# Mutating a minibinder against D,D-heptose 1,7-bisphosphate phosphatase

The target was D,D-heptose 1,7-bisphosphate phosphatase from Flavobacteriia.

Target sequence: MLINKWGIDNTWTLFLDRDGVINERIFGGYVTKISEFVFLENSVQAIATLSNFFGLTFVVTNQQGIGKGIMTEGNLLDIHTYMCNEIVKNGGMINKCFFASNLIGDENDFRKPKPKMGELAKFEFPKVNFERSLMVGDTDTDIEFGKNLGMRTVRIKTEEPIGIEADLTVSSLFELSKIFFYEV

Starting binder sequence: SRDSLGGFMNIPKGKKVKAKMIEYIEENEEEQKEAIAKALPFMFTVMNKMRKGQYDEAREVLENFDTSQFDDELREILEDFIDDALEKIDQ

The two are predicted to dock like this:
């Protein structure tokens, strides 16, 4: 019901946070290798459903571990290649993964909630229309990112603090995918 | 709505299959969560390929999907979906 009134259709773009949305968060740390990347329950199937509805699907993720020297961009590429391959095996697709590797406080800041990764997506994929886009994340940073770009926002409810209201809150990507089946 | 999907349920009897699937999900989610999780992306993949006119690819997905892994009720729903989609492709 809620998403039907947004006028959502297959011209819309899906923006996904990674940690806490697609995969389990590592408390106090970073996912630095494939063995540490654990899909959340049914997130692969949910992405397969959602990516077959949306015209484009992207990941936008803050990865300060690279700037801190805890992992390399090569490590992140290996993780994202694994993630995307598992999604393809299940009938889904991620068109591109965007990441911010810089430290908090760096002058050239790609980190959410700043809009840079969304702007890069639109630059590379000109058919992106932010007013016909959905940002899905589990933190206030994600919701603010979506709002800064004029997107619709969905929060995945986790243990992260909630200070900003999203347009919709659900328990998982799988729950979101069922809502899409019901309403669209 | 069906209007906003631009023909996502473009197969014959798509509304009947959707209604049966919604009812199945609502009645069986607790016991059949994994089965439902497998069925939804299959249905969306077929609908997407048909909407794009990718009929050879849609047929391959339809013919290779193993319905025997599901309980009788879900299998019947999915077989109805498959039959309706194949009929549309073959028109």

None of these binders was made or assayed, so every structure and binding effect described is a prediction.

## The helix beside target N52

The first variant, N to Q at position 48 of the binder's first helix, greatly reduced predicted binding. N48 had rested against target N52 and hydrogen-bonded to it. The longer glutamine bonded instead to the backbone of target N52 and F53, while binder R51 lost contact with target N10. The shorter amide probably fitted the spacing better.

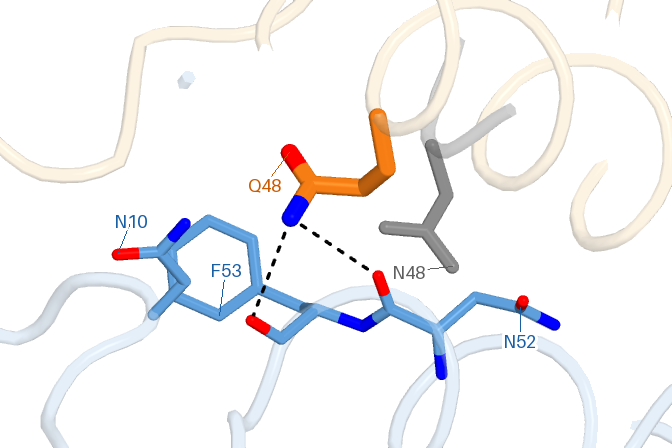
N to Q at position 48, with the old side chain gray, the new one orange, and target N10, N52 and F53 blue. Only one of the repeated predictions is pictured each time, with dashes for its possible hydrogen bonds; the text follows the consensus of the predictions, so the two can differ.

Mutating T to I at position 45 improved predicted binding. Threonine's hydrogen bond to target N52 gave way to packing against N52 and G91, suggesting that nonpolar bulk was worth more here than a hydroxyl. This variant became the current lead.

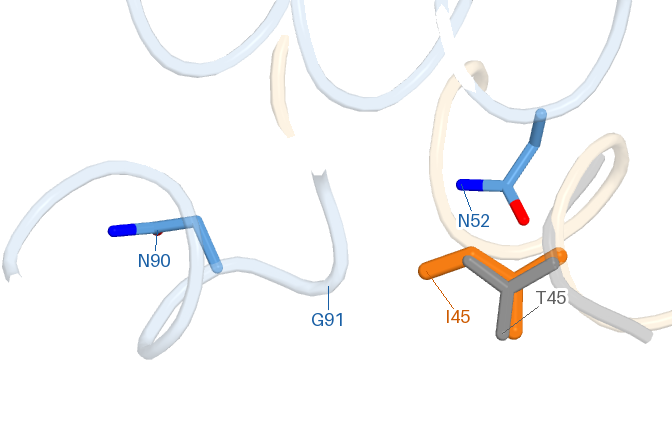
T to I at position 45, beside target N52, N90 and G91.

## Around the target's C-terminal helix

K to I at position 18 gave a much poorer predicted binder. The lysine had lain along target F181 and Y182, hydrogen-bonding to their backbone and that of V184. Isoleucine kept only the F181 contact, and the likely cost was its inability to satisfy the carbonyls at the end of the target helix.

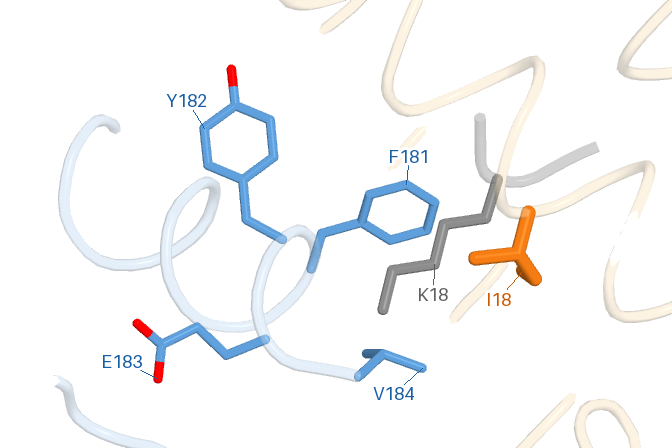
K to I at position 18, with target F181, Y182, E183 and V184.

With F to H at position 44, the modelled interaction weakened. F44 had nestled among target T49, F53 and F181. Histidine no longer touched F53, and binder K18 parted from target Y182. A smaller, more polar ring presumably suited these hydrophobic surroundings less well.

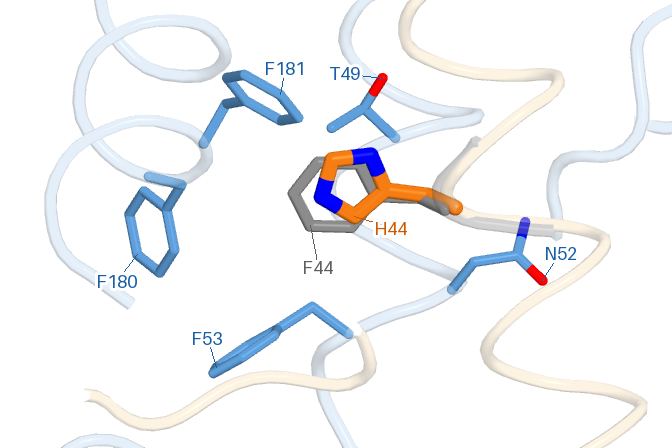
F to H at position 44, among target T49, F53, F180 and F181.

Predicted binding fell sharply with I to E at position 22. Isoleucine had leaned on target F181 and Y182, whereas glutamate found no lasting partner and the binder settled into a different pose. Placing a carboxylate against these aromatic residues was probably too costly.

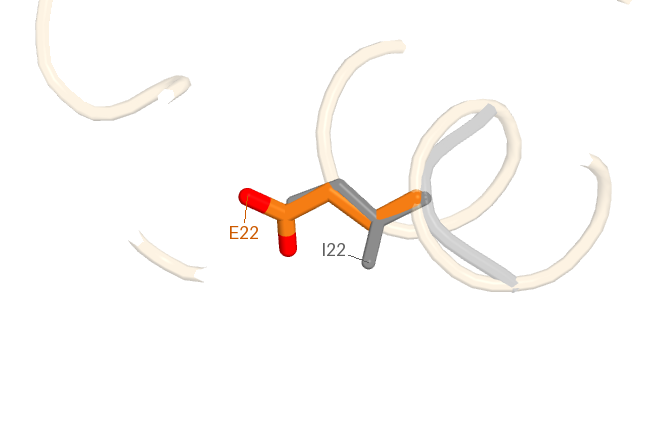
I to E at position 22, with the old binder laid onto the new pose.

E to Q at position 29 left predicted binding essentially unchanged. Glutamate had formed a salt bridge with target K178 but also sat near the negative charge of target E175. Glutamine hydrogen-bonded to K178, so lost attraction and relieved repulsion may have cancelled. The current lead kept E29.

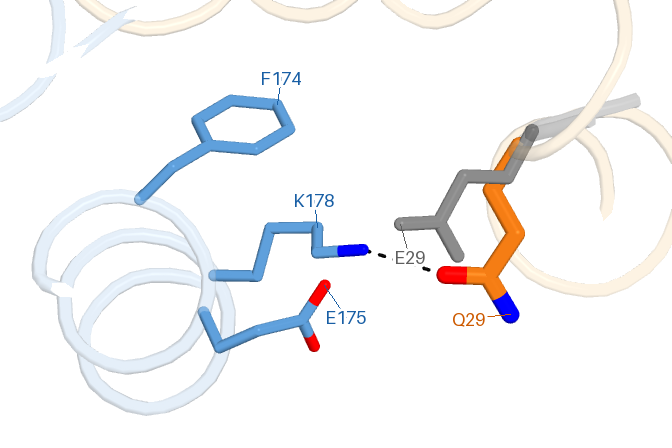
E to Q at position 29, near target F174, E175 and K178.

F to L at position 44 made the modelled interaction much weaker. Leucine touched target T49 and V184 but missed F53 and F181, and binder K18 and I22 also lost their hold on target F181. The phenylalanine may therefore have helped to seat other parts of the helix.

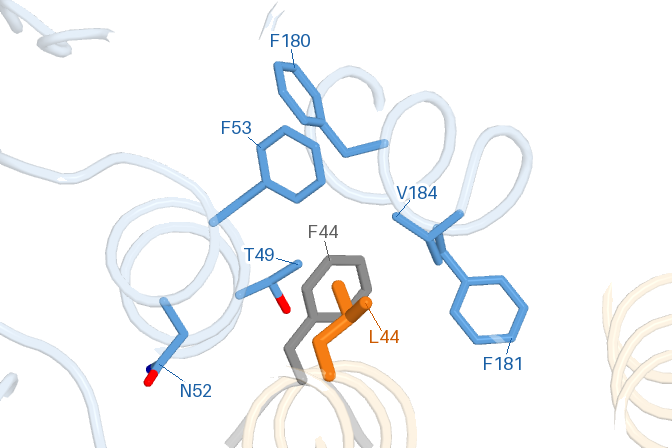
F to L at position 44, with target T49, F53, F181 and V184.

## Along target N42 to F53 and the adjoining aromatics

P to A at position 41 produced a better predicted binder. Proline had sat against target Q45 and A48, whereas alanine's backbone hydrogen-bonded to target T49. In the binder's N-terminal loop, D3 gained hydrogen bonds to target N10, although some contacts disappeared, including the salt bridge from binder K33 to target E41. Proline disrupts helical hydrogen bonding, so its removal may have let the helix sit more favorably. The current lead now carried both I45 and A41.

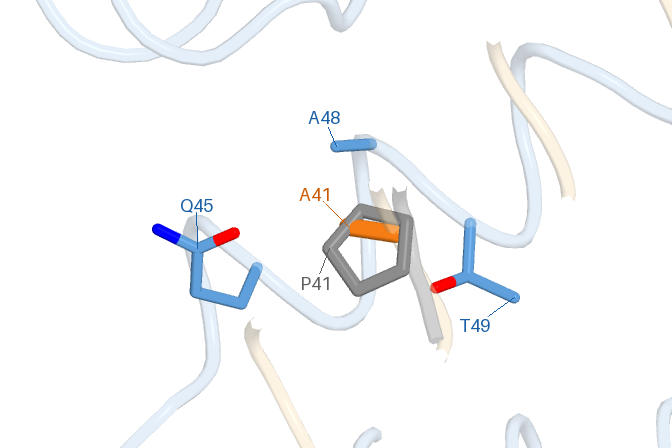
P to A at position 41, beside target Q45, A48 and T49.

A to R at position 37 reduced predicted binding severely. Alanine had been tucked against target N42, Q45 and F174, and with arginine the binder could not be placed reliably. A long, charged side chain plausibly did not fit where a methyl group had.

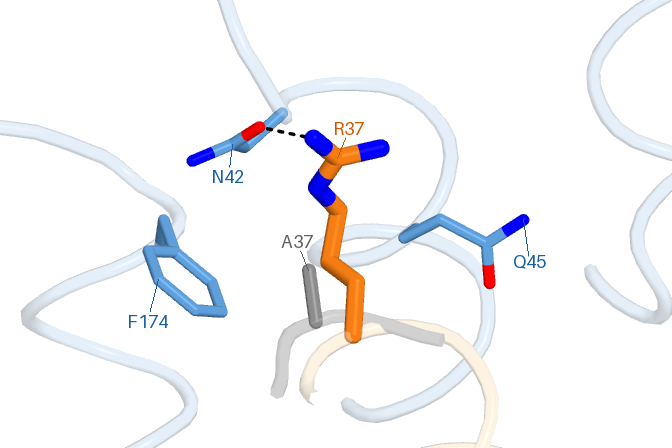
A to R at position 37, with target N42, Q45 and F174.

The variant with F to I at position 44 was a poorer predicted binder. In the current lead, F44 reached target T49, F53, F180, F181 and V184. Isoleucine fell short of F180 and V184, and the binder's loop lost backbone hydrogen bonds to target I8 and N10. Hydrophobicity alone apparently could not replace the ring's reach.

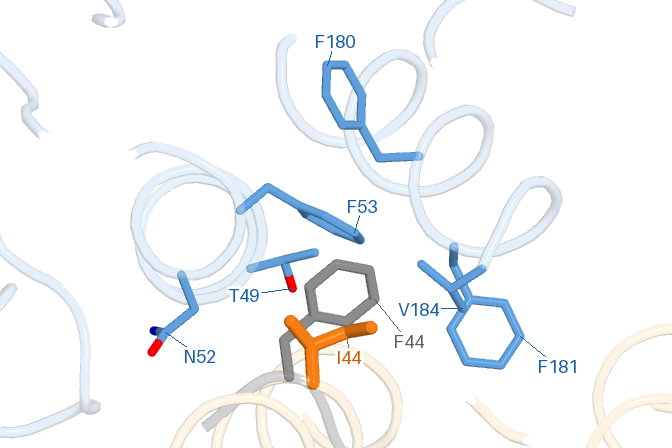
F to I at position 44, among target T49, F53, F180, F181 and V184.

F to L at position 44, now alongside A41, weakened the modelled interaction. Of phenylalanine's partners, leucine retained only target T49 and F53, and binder D3 let go of target N10. In both backgrounds leucine failed to reach target F181, which may explain the losses.

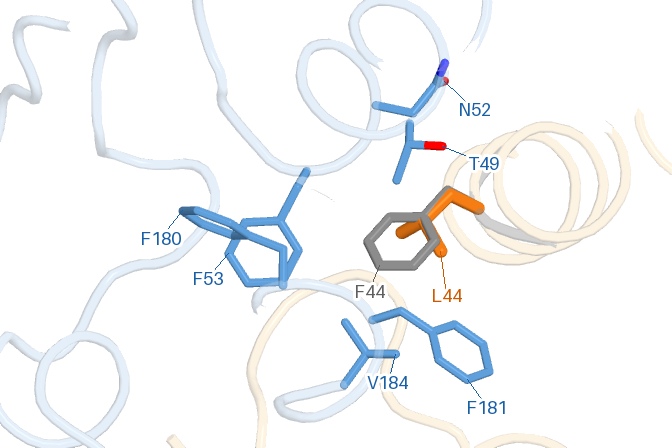
F to L at position 44, near target T49, F53, F180 and F181.

F to D at position 44 caused a large drop in predicted binding. No dependable arrangement of the complex emerged, so new contacts could not be assigned. Aspartate presumably both removed the ring's packing and brought a charge into the target's cluster of phenylalanines.

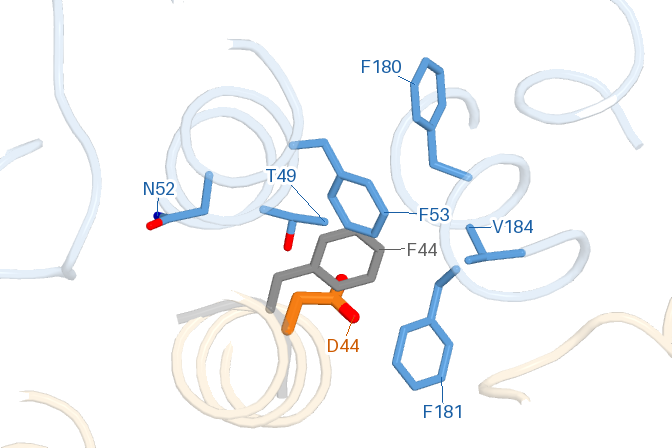
F to D at position 44, with target F53, F180 and F181.

Predicted binding was reduced by A to L at position 37. Leucine still met target N42 and F174 but exchanged Q45 for A46, and binder D3 separated from target N10. Together with the arginine variant, this suggested limited room at the site.

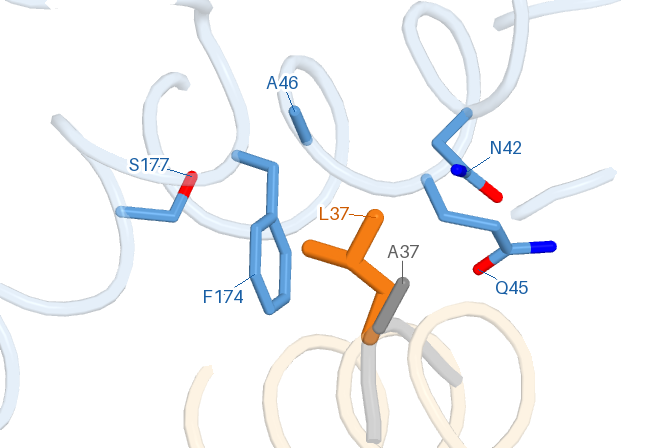
A to L at position 37, beside target N42, Q45, A46 and F174.

After M to A at position 43, the modelled interaction was about as strong as before. Methionine had touched target F181, while alanine made no consistent contact, and binder I22 also slipped off F181. The methionine thus seemed dispensable, though it stayed in the current lead.

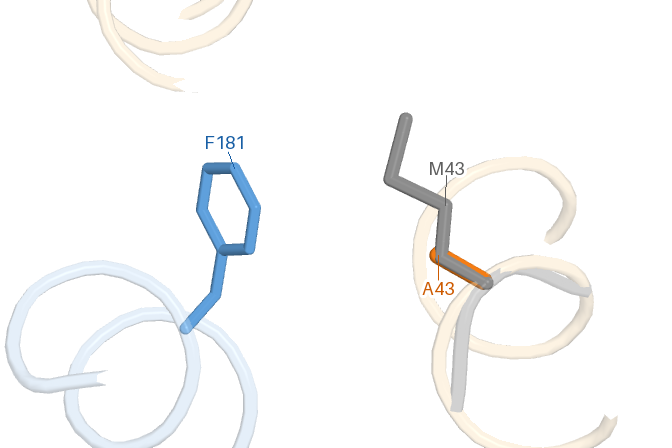
M to A at position 43, next to target F181.

## The N-terminal loop and the rim

L to N at position 5 made no appreciable difference to predicted binding. Leucine had contacted target I3, F53, F180, E183 and V184, and its backbone had paired with that of target I8. Asparagine touched only target D9. Binder D3 also left target N10, while binder K18 regained a hydrogen bond to the backbone of target F181. The loop's contacts may have mattered less than their extent implied, which cautions against blaming other outcomes on their loss. L5 was retained.

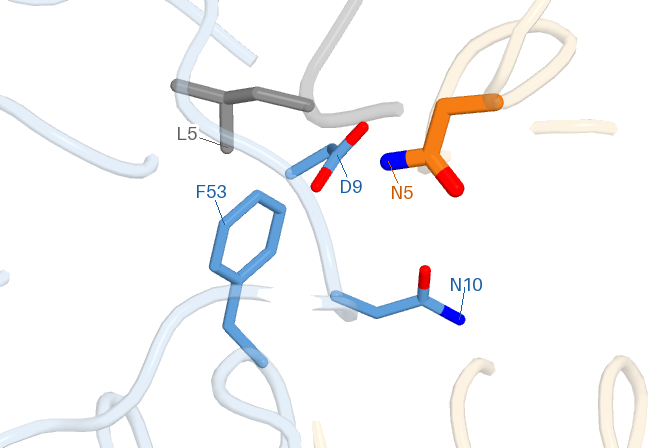
L to N at position 5, with the old binder laid onto the new pose near target D9, N10 and F53.

E to R at position 34 yielded a poorer predicted binder. Both side chains merely grazed target N42. Binder D3 lost target N10 and binder F8 gained target F181, but the contacts offered no clear explanation.

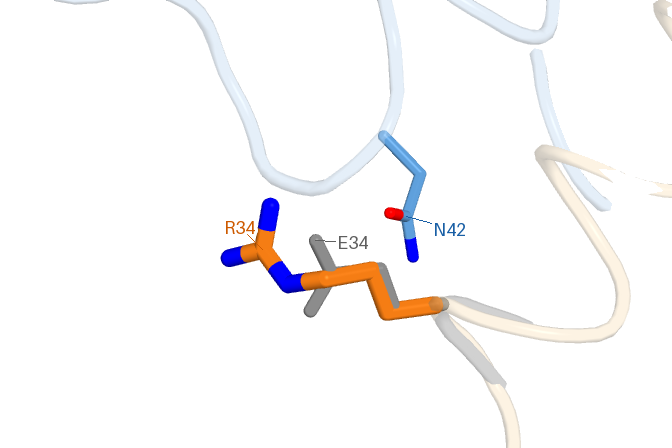
E to R at position 34, near target N42.

## Between target F53 and F181

With F to W at position 44, predicted binding declined. Despite its size, tryptophan kept only target T49 and F53, losing F180, F181 and V184. The site appeared to select for the shape of a phenyl ring, beyond aromatic character alone.

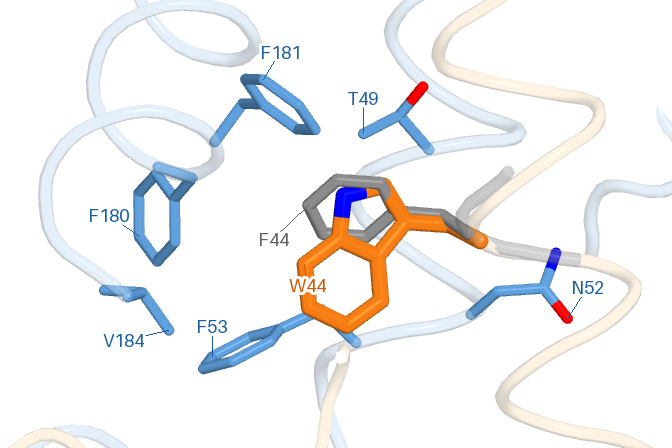
F to W at position 44, among target T49, F53, F180, F181 and V184.

## The interface as a whole

The best design combined T to I at position 45 with P to A at position 41. It was a far better predicted binder than the start, with a confidently modelled interface.

Final binder sequence: SRDSLGGFMNIPKGKKVKAKMIEYIEENEEEQKEAIAKALAFMFIVMNKMRKGQYDEAREVLENFDTSQFDDELREILEDFIDDALEKIDQ

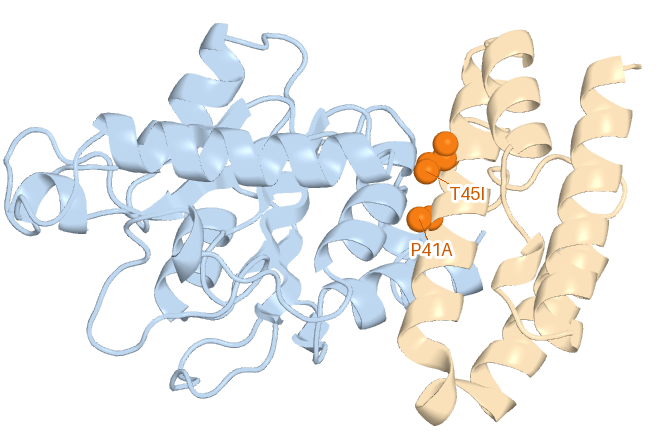
The final complex, with the target pale blue, the binder pale orange, and the side chains that differ from the start as orange spheres.

The predictions favored a binder helix that covered the target's aromatic patch. Phenylalanine at position 44, facing target F53, F180 and F181, outperformed every replacement tried. Beside target F181 and Y182, the preference was for hydrophobic isoleucine at position 22 and for a lysine at position 18 that could hydrogen-bond to the target backbone. Along target N42 to N52, the models favored small alanines at positions 37 and 41, nonpolar isoleucine at 45 and the short amide of asparagine at 48.

Binder positions 5, 29 and 43 each tolerated the one mutation tried. The predictions argued against acidic side chains at 22 or 44, bulk at 37, proline at 41, a longer amide at 48, loss of the amine at 18 and, for unclear reasons, arginine at 34.